Mutating a nanobody against ribosomal protein uL18

The target is large ribosomal subunit protein uL18 from Verrucomicrobiota.

Target sequence: MKLSKKKELSQKRRWRIRKKVNGTGDRPRVCVRFTNKNIHAQCIDDEKSHTLLGIATTHSDYKDILPNVGGAEKFGSAFGSKIKGAGVSSIVFDRAGRKYHGCVKAFADALRKEGLQF

Starting nanobody, numbered sequentially along the chain: DVQLVESGGGLVHPGGSLRLSCAASGRTDSIYSMGWFRQAPGKDREFVAAIAWSDGNTYYADSVQGRFTISRDNDKNSVYLQMNSLKPEDTAVYYCAANDFIYLGPAEKLYKYWGRGTQVTVSS

In silico complex, binder last:
């Protein structure tokens, strides 16, 4: 009885964690991922399964950007500028399930500084 | 730097087909997406299609969806535009464009590299 109830509650928690906010054409989803060596960011219309924009620190213009708080700020400023240039002013921000202390916040703050609403 | 050279333009009757090519040279390792724009006489340049270099994902303007197909050949550093069911309103100079990041969208100001264009004329 206790084991069955504990398993049920764990399963409900997993469903809530895996539920994602989907992006649209008018308000696309921005997803950032920090690895040990790199940062990857995408801007996605989930309704059309369409990636509008993508940058990564493996790209030549961003190879000097490190996956730390300062790098997250620089990368977020660059990505935010490109999103605005594409005519997008409102997004849904997706933390990609992992939290880096400070890095995700620095990236998000840089996006807001570029004028993106979320 | 990156140079883009378009070819394959010409004169074709309505309902006909043409295949445009764009060859990239120079620092082609910095290209992450490519696309096509067109400019008809007296009109603004408009987006046609784009393709992501690594995974081949595509995006089309509504006006050409289902008639035009963008494709790539990574070995030849080239992108192609297969244009079927051509109409007189498709008459334009067609420009190849490329980017140093992934962008699959119509904002021409985000495209960094541009070719000189190739003329397509659809006429009876």
């Amino acid at each position: 009885m206790k084991l069955s109830k504990k398993k049920e509650l764990s399963q409900k928690r997993r469903w809530r964690i895996r539920k994602k906010v989907n992006g649209t054409g008018d308000r696309p989803r921005v997803c950032v991922r920090f690895t040990n060596k790199n940062i990857h960011a995408q801007c996605i219309d989930d309704e059309k399964s369409h990636t509008l924009l993508g940058i990564a620190t493996t790209h030549s213009d961003y190879k000097d950007i490190l996956p730390n708080v300062g790098g997250a700020e620089k990368f977020g400023s660059a990505f935010g500028s490109k999103i605005k240039g594409a005519g997008v002013s409102s997004i849904v921000f997706d933390r990609a399930g992992r939290k880096y202390h400070g890095c995700v916040k620095a990236f998000a703050d840089a996006l807001r500084k570029e004028g993106l609403q979320f | 730097d990156v140079q883009l050279v378009e070819s394959g333009g010409g004169l074709v009757h309505p309902g006909g087909s043409l295949r445009l090519s764009c060859a990239a040279s120079g620092r082609t390792d910095s290209i992450y997406s490519m696309g096509w724009f067109r400019q008809a006489p007296g009109k603004d340049r408009e987006f046609v299609a784009a393709i992501a270099w690594s995974d081949g994902n595509t995006y089309y303007a509504d006006s050409v969806q289902g008639r035009f197909t963008i494709s790539r050949d990574n070995d030849k550093n080239s992108v192609y535009l297969q244009m079927n069911s051509l109409k007189p309103e498709d008459t334009a100079v067609y420009y190849c464009a490329a980017n140093d990041f992934i962008y699959l969208g119509p904002a021409e100001k985000l495209y960094k590299y541009w070719g000189r264009g190739t003329q397509v004329t659809v006429s009876s």

All structures and binding effects here are computed rather than measured, so they may be mistaken.

In our computational screen, L104Y/G105P is predicted to weaken binding greatly. In the binder's CDR3 loop, Leu104 rests on target His50 and uses its backbone to hydrogen-bond with His50 and Leu52, while Gly105 only grazes Leu52. The mutant cannot be placed reliably on the target. A bulkier ring or a rigid proline could disturb the backbone pairing, but their effects cannot be separated. The starting nanobody remains the working design.

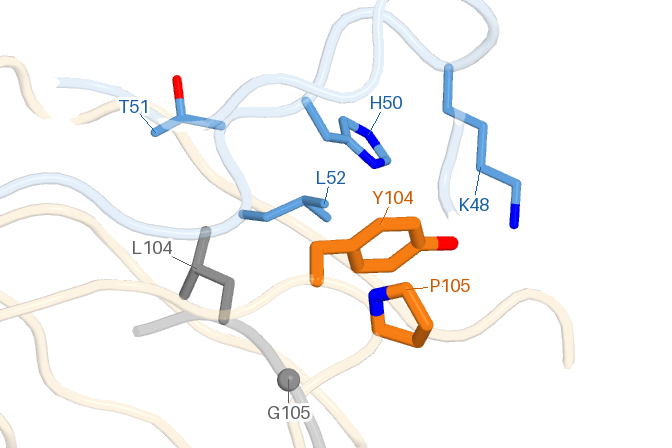
L104Y/G105P near target His50, Thr51 and Leu52, with old side chains in gray, new ones in orange and target residues in blue. Here and below, any dashes link polar atoms that lie close in one sampled model; the text goes by what most predictions agree on, which may be fewer bonds.

What F101M is predicted to do to binding is weaken it sharply. Phe101 of CDR3 lies against target Leu53, Ile55 and Lys82. Methionine reaches the same residues, so the contacts alone do not explain the loss. A flat, rigid ring may fill this largely nonpolar patch better than a flexible chain.

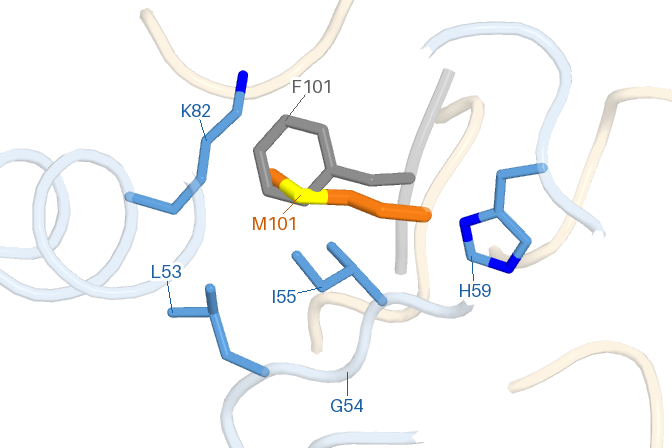
F101M beside target Leu53, Ile55 and Lys82.

Note that Y32N/F101Y/I102Y is expected to strengthen the complex. In CDR1, Asn32 only brushes target His59, where tyrosine sat against it. Tyr101 keeps the partners of Phe101. Tyr102 retains isoleucine's packing and backbone hydrogen bond with target Gly54, and also spreads over Thr51 and Leu53. Broader coverage of this strand is a plausible source of the gain, although no mutation is tested alone. All three enter the working design.

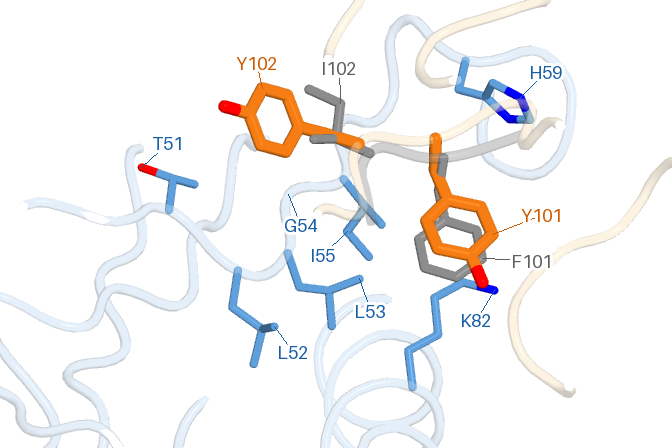
F101Y and I102Y along target Thr51 to Ile55, with His59 and Lys82.

In silico, the affinity of the Y101T/G105A/L110S mutant falls far below that of the working design. Beforehand, Tyr101 covers target Leu53, Ile55 and Lys82, Gly105 skims Leu52, and Leu110 lies on Gly85 and Ala86. No dependable bound model emerges afterward. Small polar side chains at 101 and 110 probably give up too much nonpolar surface.

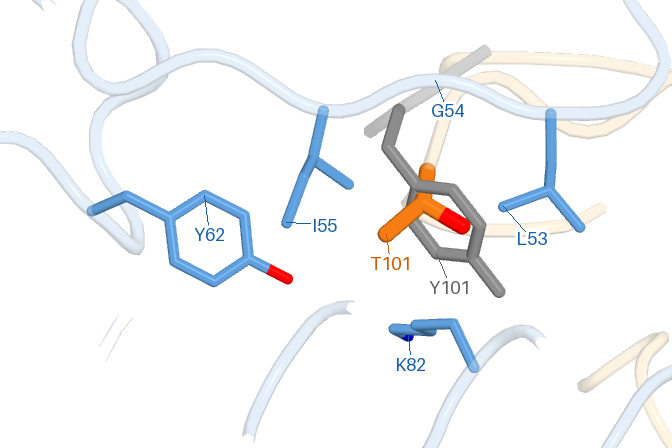
Y101T with target Leu53, Ile55, Tyr62 and Lys82.

Our screen predicts that Y59W/D100S/Y103K weakens binding severely. Tyr59 in CDR2 leans on target His50. Asp100 touches and hydrogen-bonds to target His59, close to the like charge of Asp61, and Tyr103 nestles against Leu52, Leu53 and Ala86. The mutant's placement is uncertain. Any relief of charge repulsion is apparently outweighed, perhaps by putting lysine on a nonpolar surface.

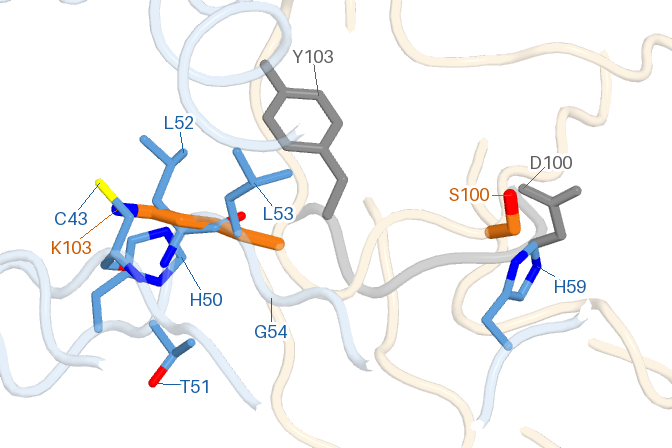
D100S and Y103K, overlaid on the earlier design's pose, near target Leu52, Leu53 and His59.

What Y103R does to modelled binding is weaken it greatly. This single mutation removes the ring from target Leu52, Leu53 and Ala86, and that is enough to leave no trustworthy complex. Arginine is long, but these side chains offer its charge no partner, which likely makes it costly to bury.

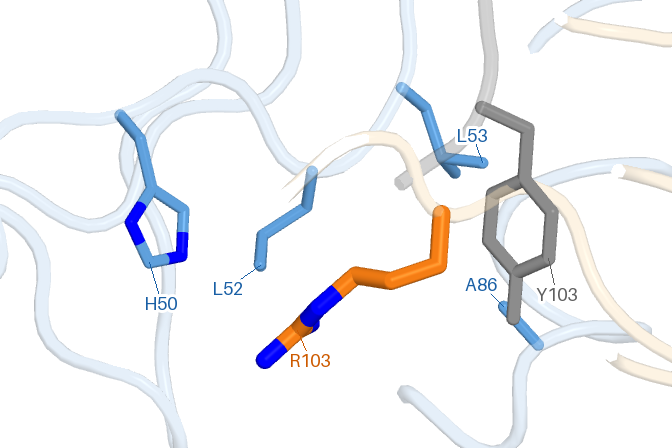
Y103R beside target Leu52, Leu53 and Ala86.

Note that Y102T/Y103H is expected to make the complex much weaker. Thr102 keeps target Thr51 and the backbone bond to Gly54 but loses Leu53. His103 touches Leu53 and hydrogen-bonds to the Leu52 backbone, giving up packing against Leu52 and Ala86. Elsewhere, binder Asn57 and Tyr59 gain hydrogen bonds to target Ser49 and Lys48 respectively, while Leu110 leaves Gly85. The new polar contacts seem a poor exchange for the lost packing.

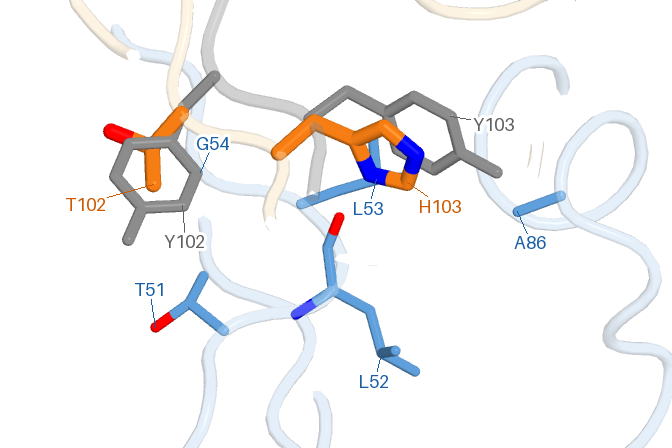
Y102T/Y103H with target Thr51 to Gly54 and Ala86.

In silico, the affinity of Y103P/K109Y declines steeply relative to the working design. Tyr103 had occupied its nonpolar patch and Lys109 had rested on target Gly85, but the replacements cannot be located with confidence. Proline both removes the aromatic ring and constrains the backbone between two hydrogen-bonded residues, which could suffice. The share of Tyr109 is unknown.

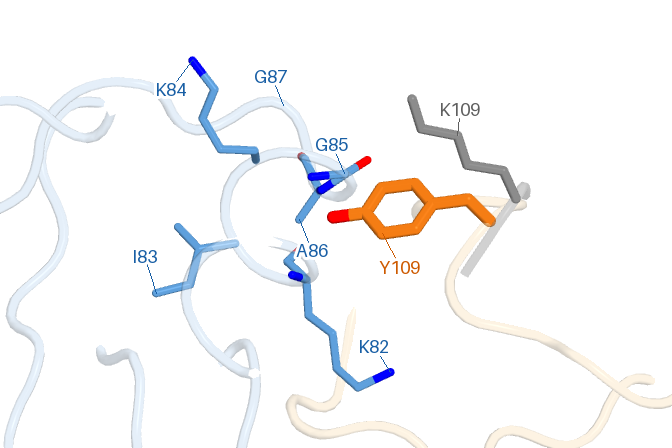
K109Y, overlaid on the earlier design's pose, near target Lys82 to Gly87.

In our computational screen, L104F is predicted to weaken binding. Leucine's packing on target His50 and its backbone bonds to His50 and Leu52 give way to a glancing contact with Thr51. The binder shifts, and its Tyr59 loses His50 while Tyr103 loses Leu52. The larger ring may not fit while the backbones stay paired.

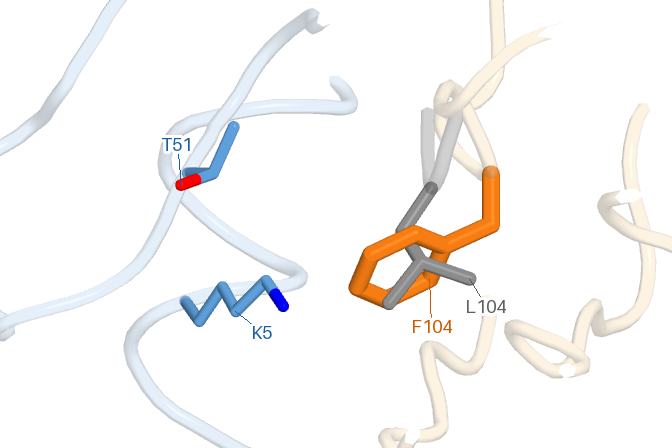
L104F with target Lys5 and Thr51, the old binder overlaid on the new pose.

What Y101F/Y102I/K109E is predicted to do is weaken binding drastically. Two tyrosines that cover the target strand revert to their starting residues, and the charge next to target Gly85 is reversed. No reliable arrangement results. Glutamate may be unwelcome near the partially negative end of a helix, but the reversions could also contribute.

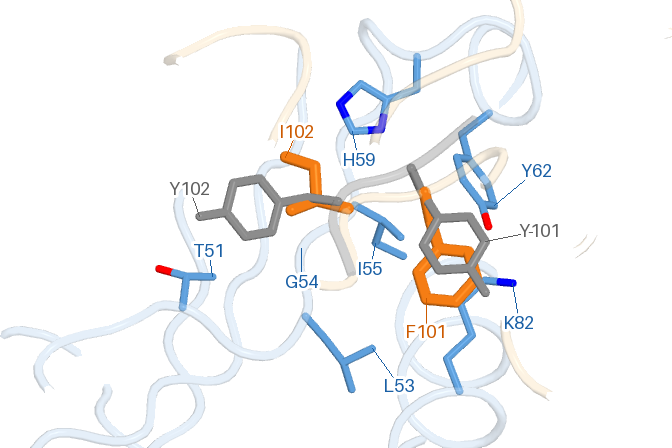
Y101F and Y102I near target Thr51, Leu53, Gly54, Ile55 and Lys82.

Note that D55N is expected to strengthen the complex. This CDR2 position makes no persistent contact with the target as either aspartate or asparagine. The mutation removes a negative charge with little change in shape, but the contacts do not explain the gain. Asn55 joins the working design.

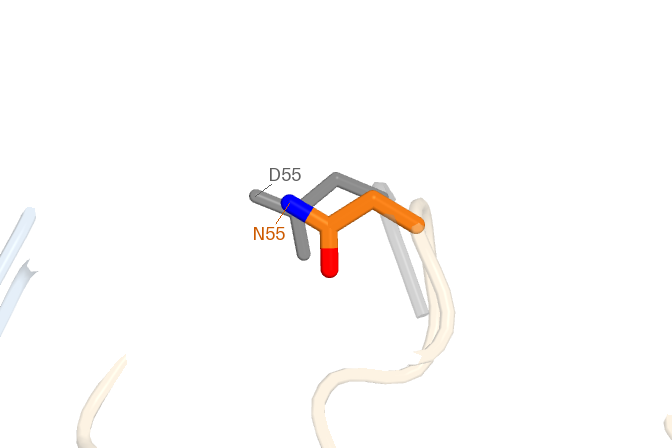
D55N, with no target residue near enough to be drawn.

In silico, the L104S mutant's affinity drops far below that of the working design. Serine only grazes target His50 and Leu52, and leucine's backbone hydrogen bonds disappear. A new salt bridge from binder Lys112 to target Asp61 does not compensate. Serine has the same backbone groups as leucine, so the leucine side chain probably helps hold them in position.

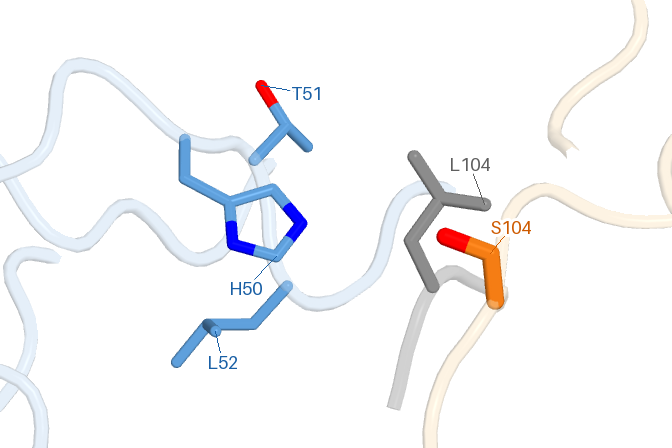
L104S beside target His50, Thr51 and Leu52.

Our screen predicts that D100A/Y102H/L110F weakens binding greatly. In the working design, Asp100 hydrogen-bonds to target His59, Tyr102 covers Thr51, Leu53 and Gly54, and Leu110 fits against Gly85 and Ala86. The mutant has no convincing bound position. A lost side-chain hydrogen bond, a smaller ring on the strand and crowding at the helix are all possible causes.

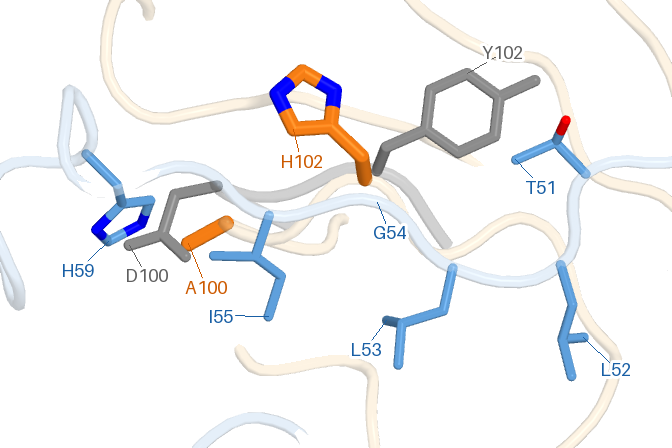
Y102H and D100A, overlaid on the earlier design's pose, with target Thr51 to Ile55 and His59.

What Y103W does to predicted binding is weaken it sharply. Tryptophan meets target Leu52, Leu53 and Ala86 just as tyrosine does, and binder Tyr102 even gains contact with Leu52, so the contacts leave the result unexplained. Being aromatic is apparently not enough here, and tyrosine's size or hydroxyl may matter.

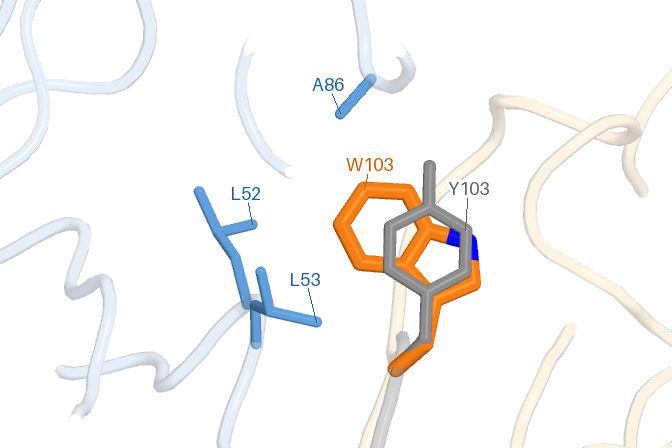
Y103W with target Leu52, Leu53 and Ala86.

Note that D100P/K112Y is expected to strengthen the complex. Position 100 gives up its hydrogen bonds and packing with target His59, and proline settles against Asp61. Neither residue at 112 makes a lasting contact. Binder Ala107 loses target Ala86, but CDR1 engages: Arg27 forms a salt bridge with target Asp61, Ser30 hydrogen-bonds to it, and the Asp29 backbone bonds to Ser60. Removing an acid near Asp61 and stiffening CDR3 may allow this, though neither mutation is isolated. Both enter the working design.

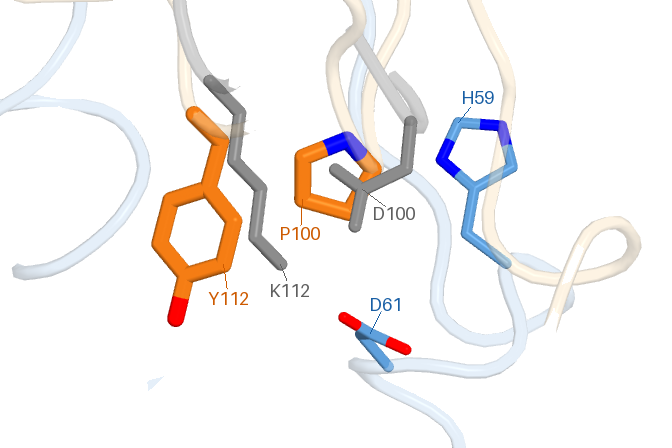
D100P/K112Y with target His59 and Asp61.

In silico, the affinity of S30K/N32K/Y102P is far lower than that of the working design. There, Ser30 bonds to target Asp61, Asn32 now rests on His59, and Tyr102 pairs with the Gly54 backbone. The mutant yields no credible complex. Proline lacks both tyrosine's broad surface and a backbone NH, so it may break the pairing, while the lysines may upset CDR1.

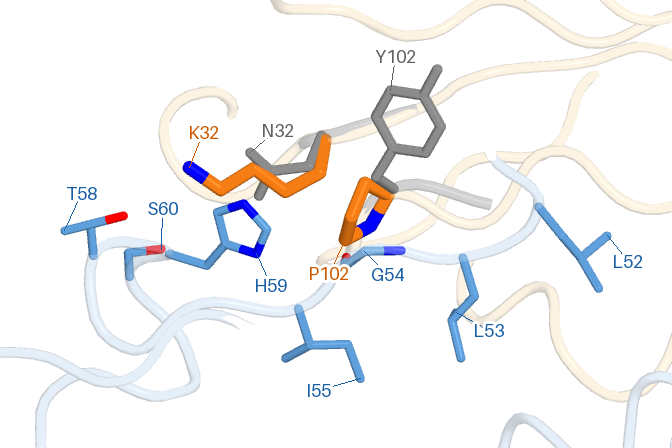
Y102P and N32K, overlaid on the earlier design's pose, near target Gly54 and His59.

The best design overall carries Y32N/D55N/D100P/F101Y/I102Y/K112Y. It is predicted to bind far better than the starting nanobody, and its interface is modelled with confidence.

Its sequence: DVQLVESGGGLVHPGGSLRLSCAASGRTDSINSMGWFRQAPGKDREFVAAIAWSNGNTYYADSVQGRFTISRDNDKNSVYLQMNSLKPEDTAVYYCAANPYYYLGPAEKLYYYWGRGTQVTVSS

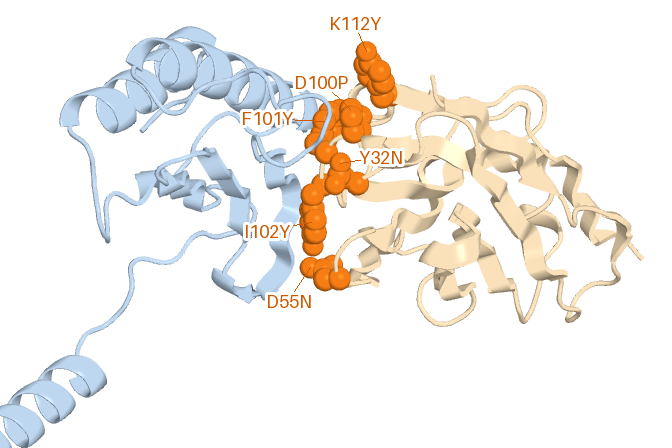
The whole final complex, with the target pale blue, the binder pale orange and side chains that differ from the start as orange spheres.

Against this target, the predictions favor a CDR3 that pairs its backbone with the His50 to Ile55 strand, through binder positions 102 and 104, and covers it with well-fitted side chains. That means phenylalanine or tyrosine at 101, tyrosine at 103 and leucine at 104. Tyrosine at 102 also looks favorable, as does keeping Lys109 and Leu110 against the target helix and Tyr59 on His50, though these positions are varied only in combination. At the target's His59 to Asp61 loop, the models favor an uncharged proline at 100, with Arg27 and Ser30 supplying polar partners for Asp61.

The predictions disfavor methionine at 101, arginine or tryptophan at 103, and serine or phenylalanine at 104. Every mutant with proline at 102, 103 or 105 also fares badly, always alongside other mutations. Overall, they favor adding polar contacts around the edge only while the central packing and backbone pairing stay intact.